Researcher: The target is lipopolysaccharide kinase from Methylobacillus.

Target sequence: MPHRKPVTVPGMDFDTLWHHPGEWFEAPNVYRQGWSGVSRTPLGPADGNRPLYAFLKRQHNFMRRTWRHPWHGVSTFYCEYHHLLRLLKLGVPVPAPLFFSEKKEGRNVSAILVTAELVGFTPLDQLAADIFKADVSITRQRKLAASVADAVSKFHSTRLQHRALYPKHILVKETPSGNFDMALIDLEKARIRLFPLLRTLQDLATLNRELMHLSRTTRLYFLKRYYGVHKLDTALKWIARLIQDRTRRKAKT

Starting binder: MRSRRDRRREREQLAIARPLERLAAREGVSSRDFQRAFRNYVENGGYDPLEAAVLTLEYFDDNREER

Backbone model:
């Protein structure tokens, strides 16, 4: 079927995407001899007045080690791609991968990962300042907190620790009914953790540090929702203090 | 060689760590292995017992991933 609107991302193959002229969406990460960058690029129209967008992620020699790949490691996009596939299968809200490929030339590894932009979603750090205020109804604040708690709890139930759970990596879309749809992004650092406490402790401390302006009551509501309880027992109160202590230690260092 | 006071202090420290020791045991980490690493963090690392217990759990989680 021919498309009527221009398509600025041509066919999805390594060489075409690698040489795409798009500007970096944010400053690329550079480490030793490797780099990693993200471009926001239009795709062809999806029946509408405006093009759909995708995130074109490109990296060169941007590696991590895993227990399956202890010597040479794997690209961080290899890890993210496989996490996205698994999480989608398990029903965790994450962006759909549209393309993944690696090119190996000697010891050099170049990787491409394309994900669909989620239309109408806003990073939580941009939204939180407007919603978690004293003049916004407690009901609306709790709906957002509950939606975030449910999404993070479901993600942790897959045995993954996010390791980069900043509010900017939690995407939110308010529905007409006043509820919130969620998606988690930036999974390149995610890893399996055997012990559930380790997932909770680091990821919730990271999230809490970036949202310190939230009231104690809202934070308590979040934690009750995250654990699926009406009241924190002695053990959960102990965990809450661990999270708070780890929040303070990272903030000071 | 250790005094009675040292053994009492060690028992009190282990009691603080016991919830995390039980979590580690569910995943196959023996009490002996857990307590050895925990003691190392307290005695040689200078960590308070609660933080040492968390570090001990992280140690066994990290080493299983690498193997």
């Amino acid at each position: 079927m021919p498309h009527r609107k221009p398509v600025t991302v041509p066919g999805m193959d390594f060489d075409t995407l690698w040489h795409h002229p798009g500007e970096w969406f944010e400053a690329p990460n550079v480490y030793r001899q490797g780099w990693s960058g993200v471009s926001r690029t239009p795709l062809g129209p999806a029946d509408g007045n405006r093009p759909l967008y995708a995130f074109l992620k490109r990296q060169h020699n941007f590696m991590r080690r895993t227990w399956r790949h202890p010597w040479h490691g794997v690209s961080t996009f290899y890890c993210e791609y496989h996490h996205l596939l698994r999480l989608l299968k398990l029903g965790v809200p994450v962006p759909a991968p549209l393309f993944f490929s690696e090119k190996k030339e000697g010891r050099n590894v170049s990787a491409i990962l394309v994900t669909a932009e989620l239309v109408g979603f806003t990073p939580l750090d941009q939204l939180a300042a407007d919603i978690f205020k004293a003049d916004v109804s407690i009901t609306r604040q709790r709906k957002l907190a509950a939606s975030v708690a449910d999404a993070v709890s479901k993600f942790h139930s897959t045995r993954l620790q996010h390791r980069a759970l900043y509010p900017k990596h939690i995407l939110v879309k308010e529905t007409p009914s006043g509820n919130f749809d969620m998606a988690l992004i930036d999974l390149e650092k995610a890893r399996i953790r055997l012990f559930p406490l380790l997932r909770t402790l680091q990821d919730l401390a990271t999230l809490n540090r970036e949202l310190m302006h939230l009231s104690r009551t809202t934070r308590l509501y979040f934690l009750k929702r995250y654990y699926g309880v009406h009241k924190l027992d002695t053990a959960l109160k102990w965990i809450a203090r661990l999270i708070q202590d780890r929040t303070r230690r990272k903030a000071k260092t | 060689m250790r005094s009675r006071r040292d053994r009492r202090r060690e028992r009190e420290q282990l009691a603080i760590a016991r919830p995390l020791e039980r979590l580690a045991a569910r995943e196959g980490v023996s009490s002996r292995d857990f307590q050895r690493a925990f003691r190392n963090y307290v005695e040689n690392g200078g960590y308070d017992p609660l933080e040492a217990a968390v570090l001990t759990l992280e140690y066994f989680d990290d080493n299983r991933e690498e193997r």

Modeller: Every structure and binding effect described here is computed, not measured.

Researcher: Gain, loss or no change from mutating the binder's aspartate 61 to glutamine?

Modeller: A predicted loss. The mutation removes a negative charge from helix 3, but neither version has a reliable placement on the target, so contacts cannot explain it.

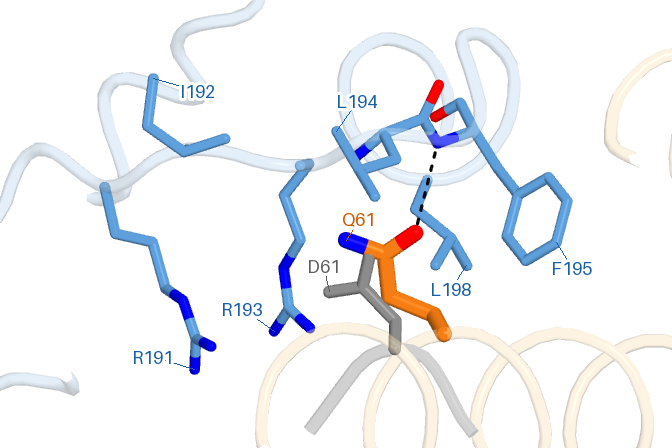
Aspartate 61 to glutamine near target Arg191, Arg193 and Phe195, with the old side chain gray, the new one orange and target residues blue. Throughout, dashed lines are the polar contacts of just the one model drawn; some don't hold up in repeat predictions, and the text doesn't count them.

Researcher: Evaluate alanine 24 to serine: better binder, worse, or equivalent?

Modeller: Equivalent, as modelled. Serine adds a small hydroxyl to helix 1, and the binder's placement remains uncertain. We keep alanine.

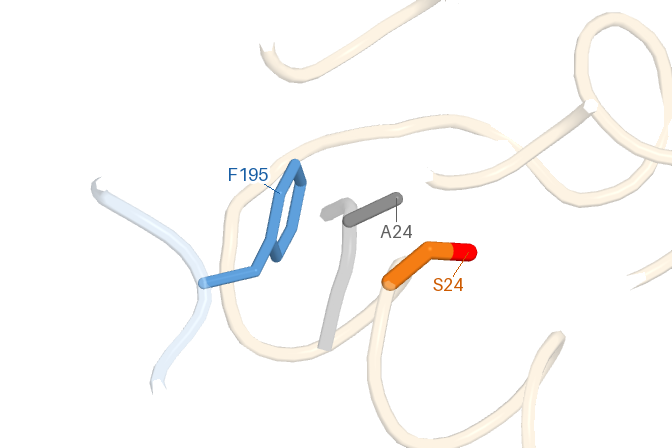
Alanine 24 to serine, with target Phe195.

Researcher: With aspartate 48 to asparagine and glutamate 65 to aspartate, is the binder stronger or weaker?

Modeller: Neither; it is expected to bind about equally. One loop residue loses its charge and another gets shorter, with still no dependable view of the interface. Neither mutation is kept.

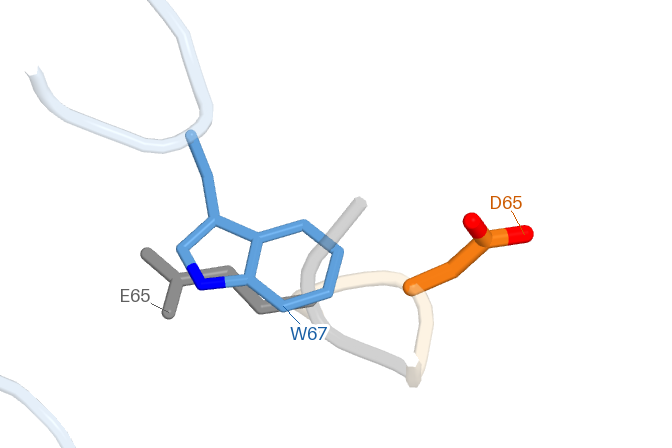
Glutamate 65 to aspartate near target Trp67, with the old binder laid onto the new pose.

Researcher: Does leucine 50 to isoleucine tighten or loosen binding?

Modeller: Seemingly neither, in the prediction. This helix 3 side chain stays hydrophobic and only moves its branch point. The binder still doesn't settle, and leucine stays.

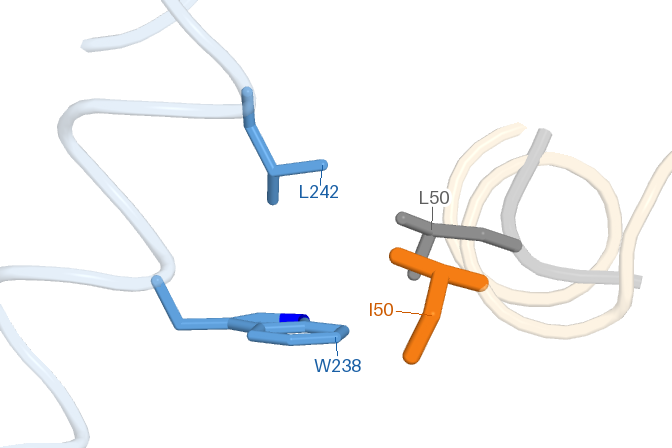
Leucine 50 to isoleucine, with target Trp238 and Leu242.

Researcher: Do leucine 55 to lysine and arginine 64 to proline improve the fit?

Modeller: Yes, predicted binding improves, and this becomes the working design. The binder now has a defined placement, yet neither Lys55 in helix 3 nor Pro64 in the following loop consistently touches the target. Lysine may suit an exposed site and proline may stiffen the loop, but the credit cannot be divided.

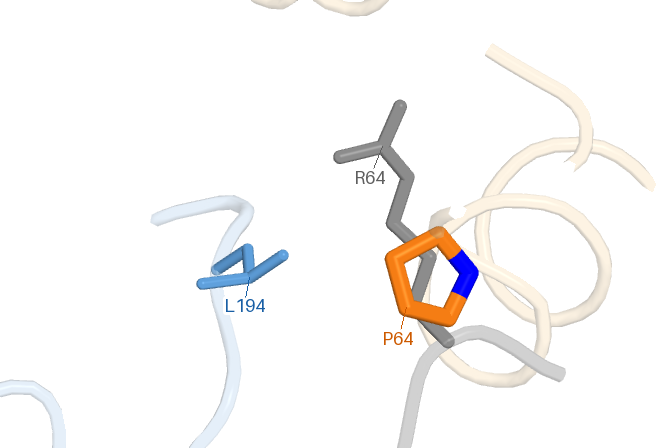
Arginine 64 to proline, with target Leu194.

Researcher: On that background, gain or loss from leucine 50 to isoleucine with glutamate 58 to aspartate?

Modeller: A computed loss. Either residue at 50 rests against the target's Leu242. Further along helix 3, Glu58 lies against target Leu198, whereas the shorter aspartate forms a salt bridge with target Arg193. That trade may be unfavorable, though this step cannot separate the mutations.

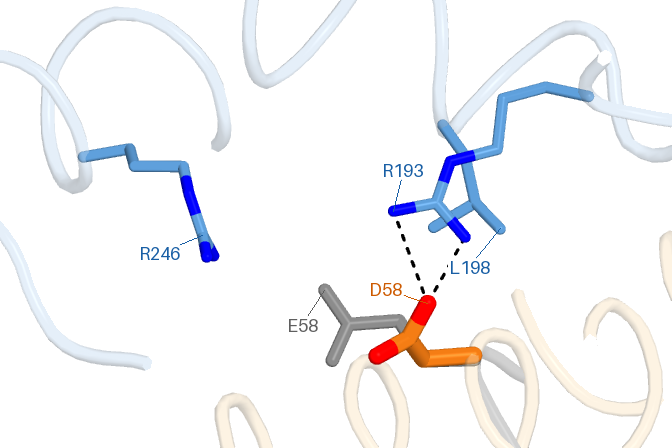
Glutamate 58 to aspartate, with target Arg193, Leu198 and Arg246.

Researcher: How does arginine 9 to glutamate rate, together with glutamate 58 to aspartate?

Modeller: A worse binder, by prediction. Arg9 in helix 1 has no lasting contact in the working design, while Glu58 has target Leu198. With both changed, the placement becomes unreliable again, leaving no new contacts to interpret.

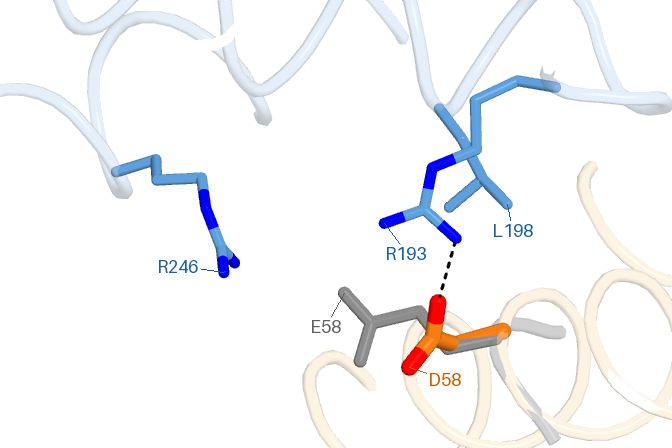
Glutamate 58 to aspartate in the double mutant, with target Arg193, Leu198 and Arg246.

Researcher: And glutamate 58 to aspartate alone: stronger or weaker?

Modeller: Weaker, as modelled, so this mutation is enough to cause a loss. Again it trades contact with target Leu198 for a salt bridge to target Arg193. Glutamate's extra methylene probably helps cover the leucine, and a charge pair need not repay lost packing. Glu58 stays.

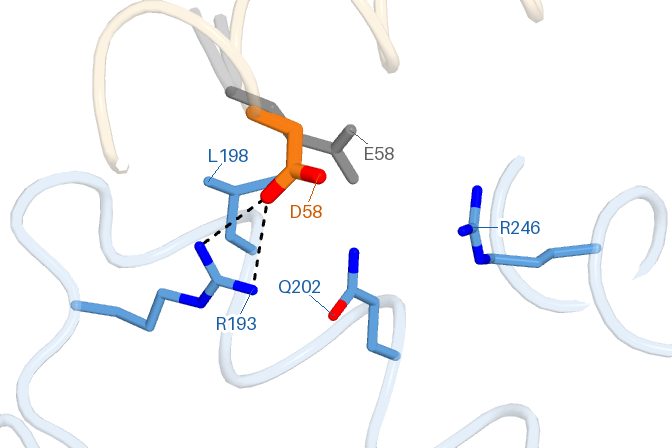
Glutamate 58 to aspartate, with target Arg193, Leu198, Gln202 and Arg246.

Researcher: With proline 19 to arginine, is binding tightened or loosened?

Modeller: Greatly tightened, the prediction says, and this is the new working design. Pro19 in helix 1 sits against the target's Trp238, while Arg19 only grazes target Ala235.

The contacts around it shift. Binder Arg9 now lies on Trp238, albeit near the like charge of target Arg241, and binder Glu12 meets target Thr234. The binder's Leu20 leaves Trp238, its Leu23 leaves target Leu197, and its Asp48 loses a salt bridge to target Arg249. Proline lacks the backbone NH that a helix uses for hydrogen bonding, so replacing it plausibly lets helix 1 reseat itself.

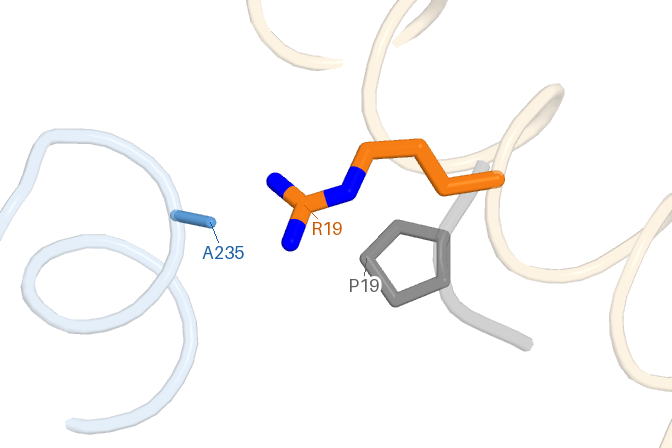
Proline 19 to arginine near target Ala235, with the old binder laid onto the new pose.

Researcher: Does arginine 9 to glutamine improve complementarity?

Modeller: No, computed binding is essentially unchanged. Glutamine still leans on target Trp238 and removes the positive charge beside target Arg241, which suggests that repulsion costs little. We keep Arg9.

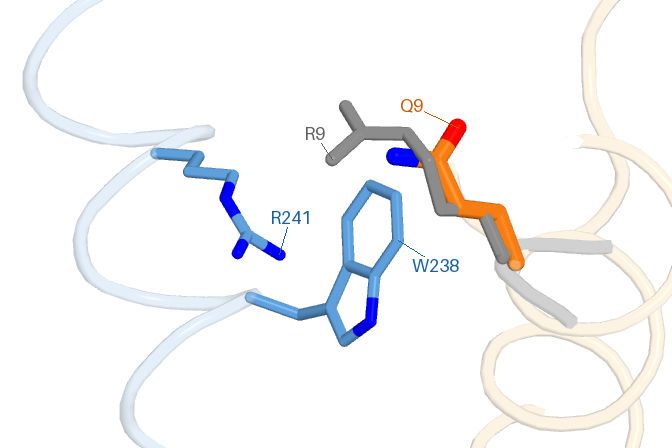
Arginine 9 to glutamine, with target Trp238 and Arg241.

Researcher: Gain, loss or no change from arginine 9 to asparagine plus arginine 67 to tyrosine?

Modeller: No real change is predicted. Asparagine also reaches target Trp238. The binder's terminal Arg67 lies against target Leu194, whereas tyrosine only brushes target Arg32 and Arg65. Binder Asp62 also loses its salt bridges to target Arg191 and Arg193. These contacts may be dispensable, unless the mutations offset each other. Neither is carried forward.

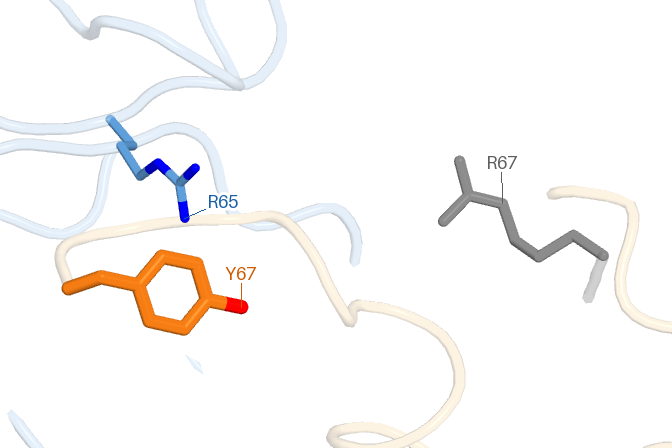
Arginine 67 to tyrosine near target Arg65, with the old binder laid onto the new pose.

Researcher: Evaluate aspartate 61 to tryptophan: better, worse, or equivalent?

Modeller: Far worse, as predicted binding goes. Asp61 forms salt bridges with the target's Arg191 and Arg193, hydrogen-bonds to its Leu194 backbone, and nestles against its Arg193, Phe195 and Leu198. With tryptophan, the binder has no trustworthy placement. A small carboxylate appears to suit this positive loop, which would also fit the earlier loss with neutral glutamine.

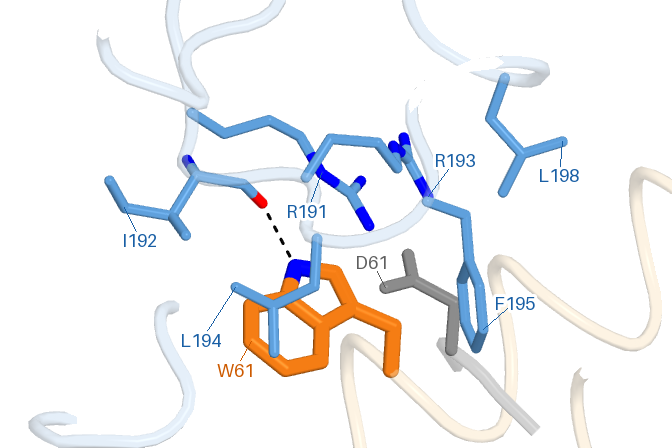
Aspartate 61 to tryptophan, with target Arg191, Arg193, Leu194, Phe195 and Leu198.

Researcher: Is the variant with glutamate 12 to lysine and proline 64 to aspartate stronger or weaker?

Modeller: Much weaker, in the model. Glu12 in helix 1 touches target Thr234 and Trp238 and hydrogen-bonds to the tryptophan; lysine hardly reaches that ring. Pro64 by now rests on the target's Trp67, which aspartate merely skims. Binder Arg67 also leaves target Leu194, and a new salt bridge from binder Glu58 to target Arg246 doesn't compensate. Loosening at either tryptophan could be responsible.

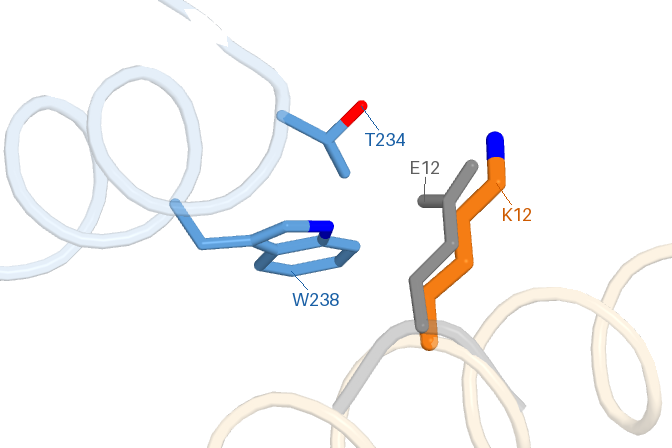
Glutamate 12 to lysine, with target Thr234 and Trp238.

Researcher: Do glutamate 12 to tyrosine and leucine 23 to proline tighten or loosen binding?

Modeller: They loosen it sharply, by the look of the prediction. Tyr12 lies on target Trp238, but hydrogen-bonds to target Asp245 instead and loses target Thr234. Binder Arg9 and Gln13 come off Trp238, while binder Ala15 moves onto it and binder Asp48 regains target Arg249.

Residue 23 only grazes target Phe195 either way, but proline could distort helix 1. The tyrosine might equally be to blame.

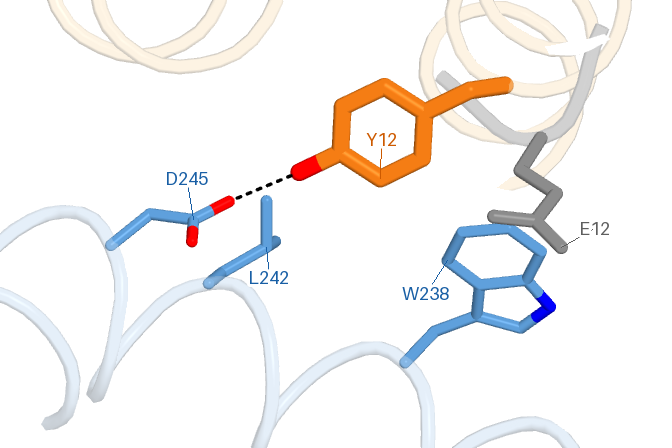
Glutamate 12 to tyrosine near target Trp238, Leu242 and Asp245, with the old binder laid onto the new pose.

Researcher: Does arginine 9 to glutamate, by itself, improve complementarity?

Modeller: No, expected binding stays about level. Glutamate keeps the contact with target Trp238 and turns the repulsion from target Arg241 into a salt bridge. Positive, neutral and negative residues have all been tolerated here, perhaps because water screens the charges. Arg9 remains.

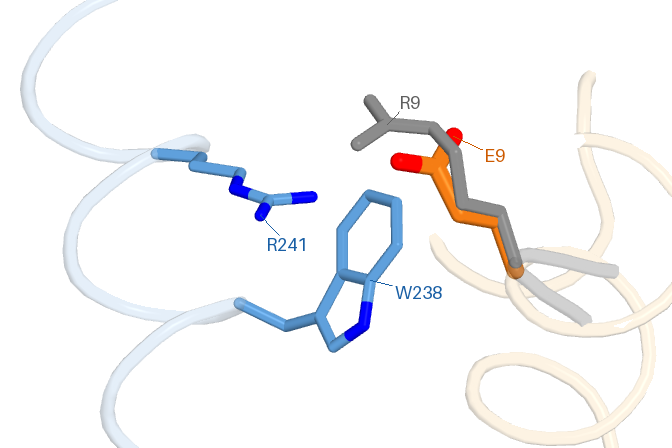
Arginine 9 to glutamate, with target Trp238 and Arg241.

Researcher: Gain or loss from arginine 9 to lysine with glutamate 51 to aspartate?

Modeller: A predicted loss. Lysine still meets target Trp238. In helix 3, Glu51 forms salt bridges to target Arg246 and Arg249, but aspartate loses both and only brushes target Leu242. Binder Glu58 picks up Arg246 instead. Given the tolerance at 9, aspartate's shorter reach is the likelier cause, though it isn't tested alone.

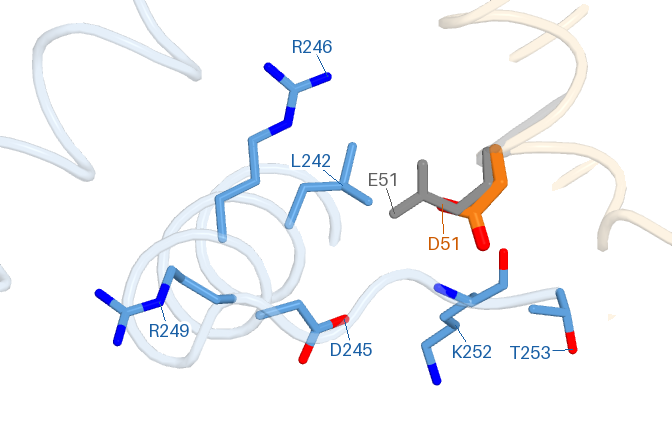
Glutamate 51 to aspartate, with target Leu242, Arg246 and Arg249.

Researcher: Evaluate valine 54 to isoleucine with leucine 57 to valine: better, worse, or equivalent?

Modeller: Far worse, as computed. Val54 touches target Leu201, and isoleucine adds target Leu197 and Leu242. Residue 57 keeps target Phe195 and Leu198. Elsewhere, binder Leu23 settles on Phe195, binder Glu58 pairs with target Arg246, and binder Arg67 leaves target Leu194.

The contacts don't explain so large a drop. Isoleucine might crowd the interface, or valine might fill its space poorly and destabilize helix 3.

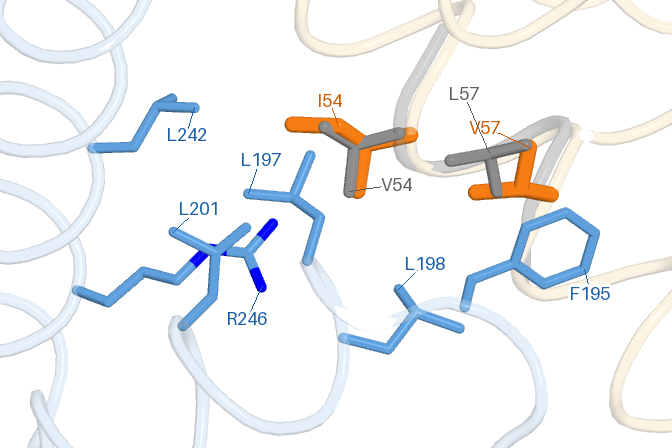
Valine 54 to isoleucine and leucine 57 to valine, with target Phe195, Leu197, Leu198, Leu201, Leu242 and Arg246.

Researcher: Which design comes out best overall?

Modeller: The one carrying leucine 55 to lysine, arginine 64 to proline and proline 19 to arginine. It is predicted to bind far better than the start, with a confidently modelled interface.

Final binder: MRSRRDRRREREQLAIARRLERLAAREGVSSRDFQRAFRNYVENGGYDPLEAAVKTLEYFDDNPEER

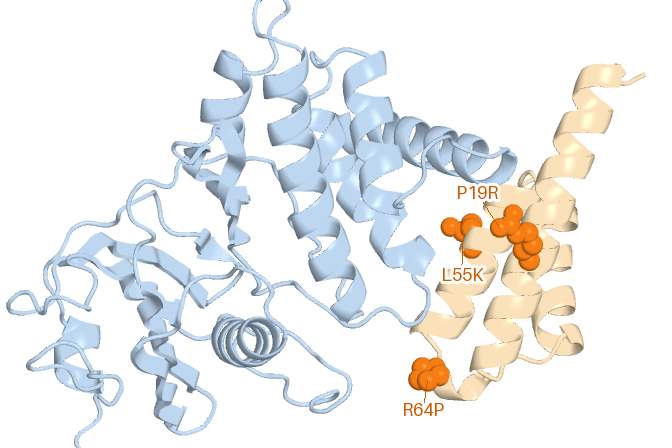
The whole final complex, with the target pale blue, the binder pale orange and side chains that differ from the start as orange spheres.

Researcher: What does this target want from a binder?

Modeller: The predictions favor hydrophobic cover flanked by acidic side chains. From binder helix 3, Leu50, Val54 and Leu57 cover the target's Trp238, Leu242, Leu201, Phe195 and Leu198. From helix 1, Glu12, Gln13 and Ile16 gather around Trp238, with Glu12 supplying a hydrogen bond, while Leu20, Ala24 and Glu27 meet target Leu197, Phe195 and Leu194. Binder Pro64 rests on target Trp67.

The acids appear to need particular lengths: a compact aspartate at 61 for target Arg191 and Arg193, a glutamate at 51 to reach target Arg246 and Arg249, and a glutamate at 58 to lie along target Leu198. Position 9 accepts varied polar residues.

The predictions argue against proline at 19, a neutral or bulky residue at 61, and shortening Glu58. On evidence from paired mutations only, they also discourage shortening Glu51, replacing Glu12 or Pro64, putting proline at 23, and resizing 54 and 57 together.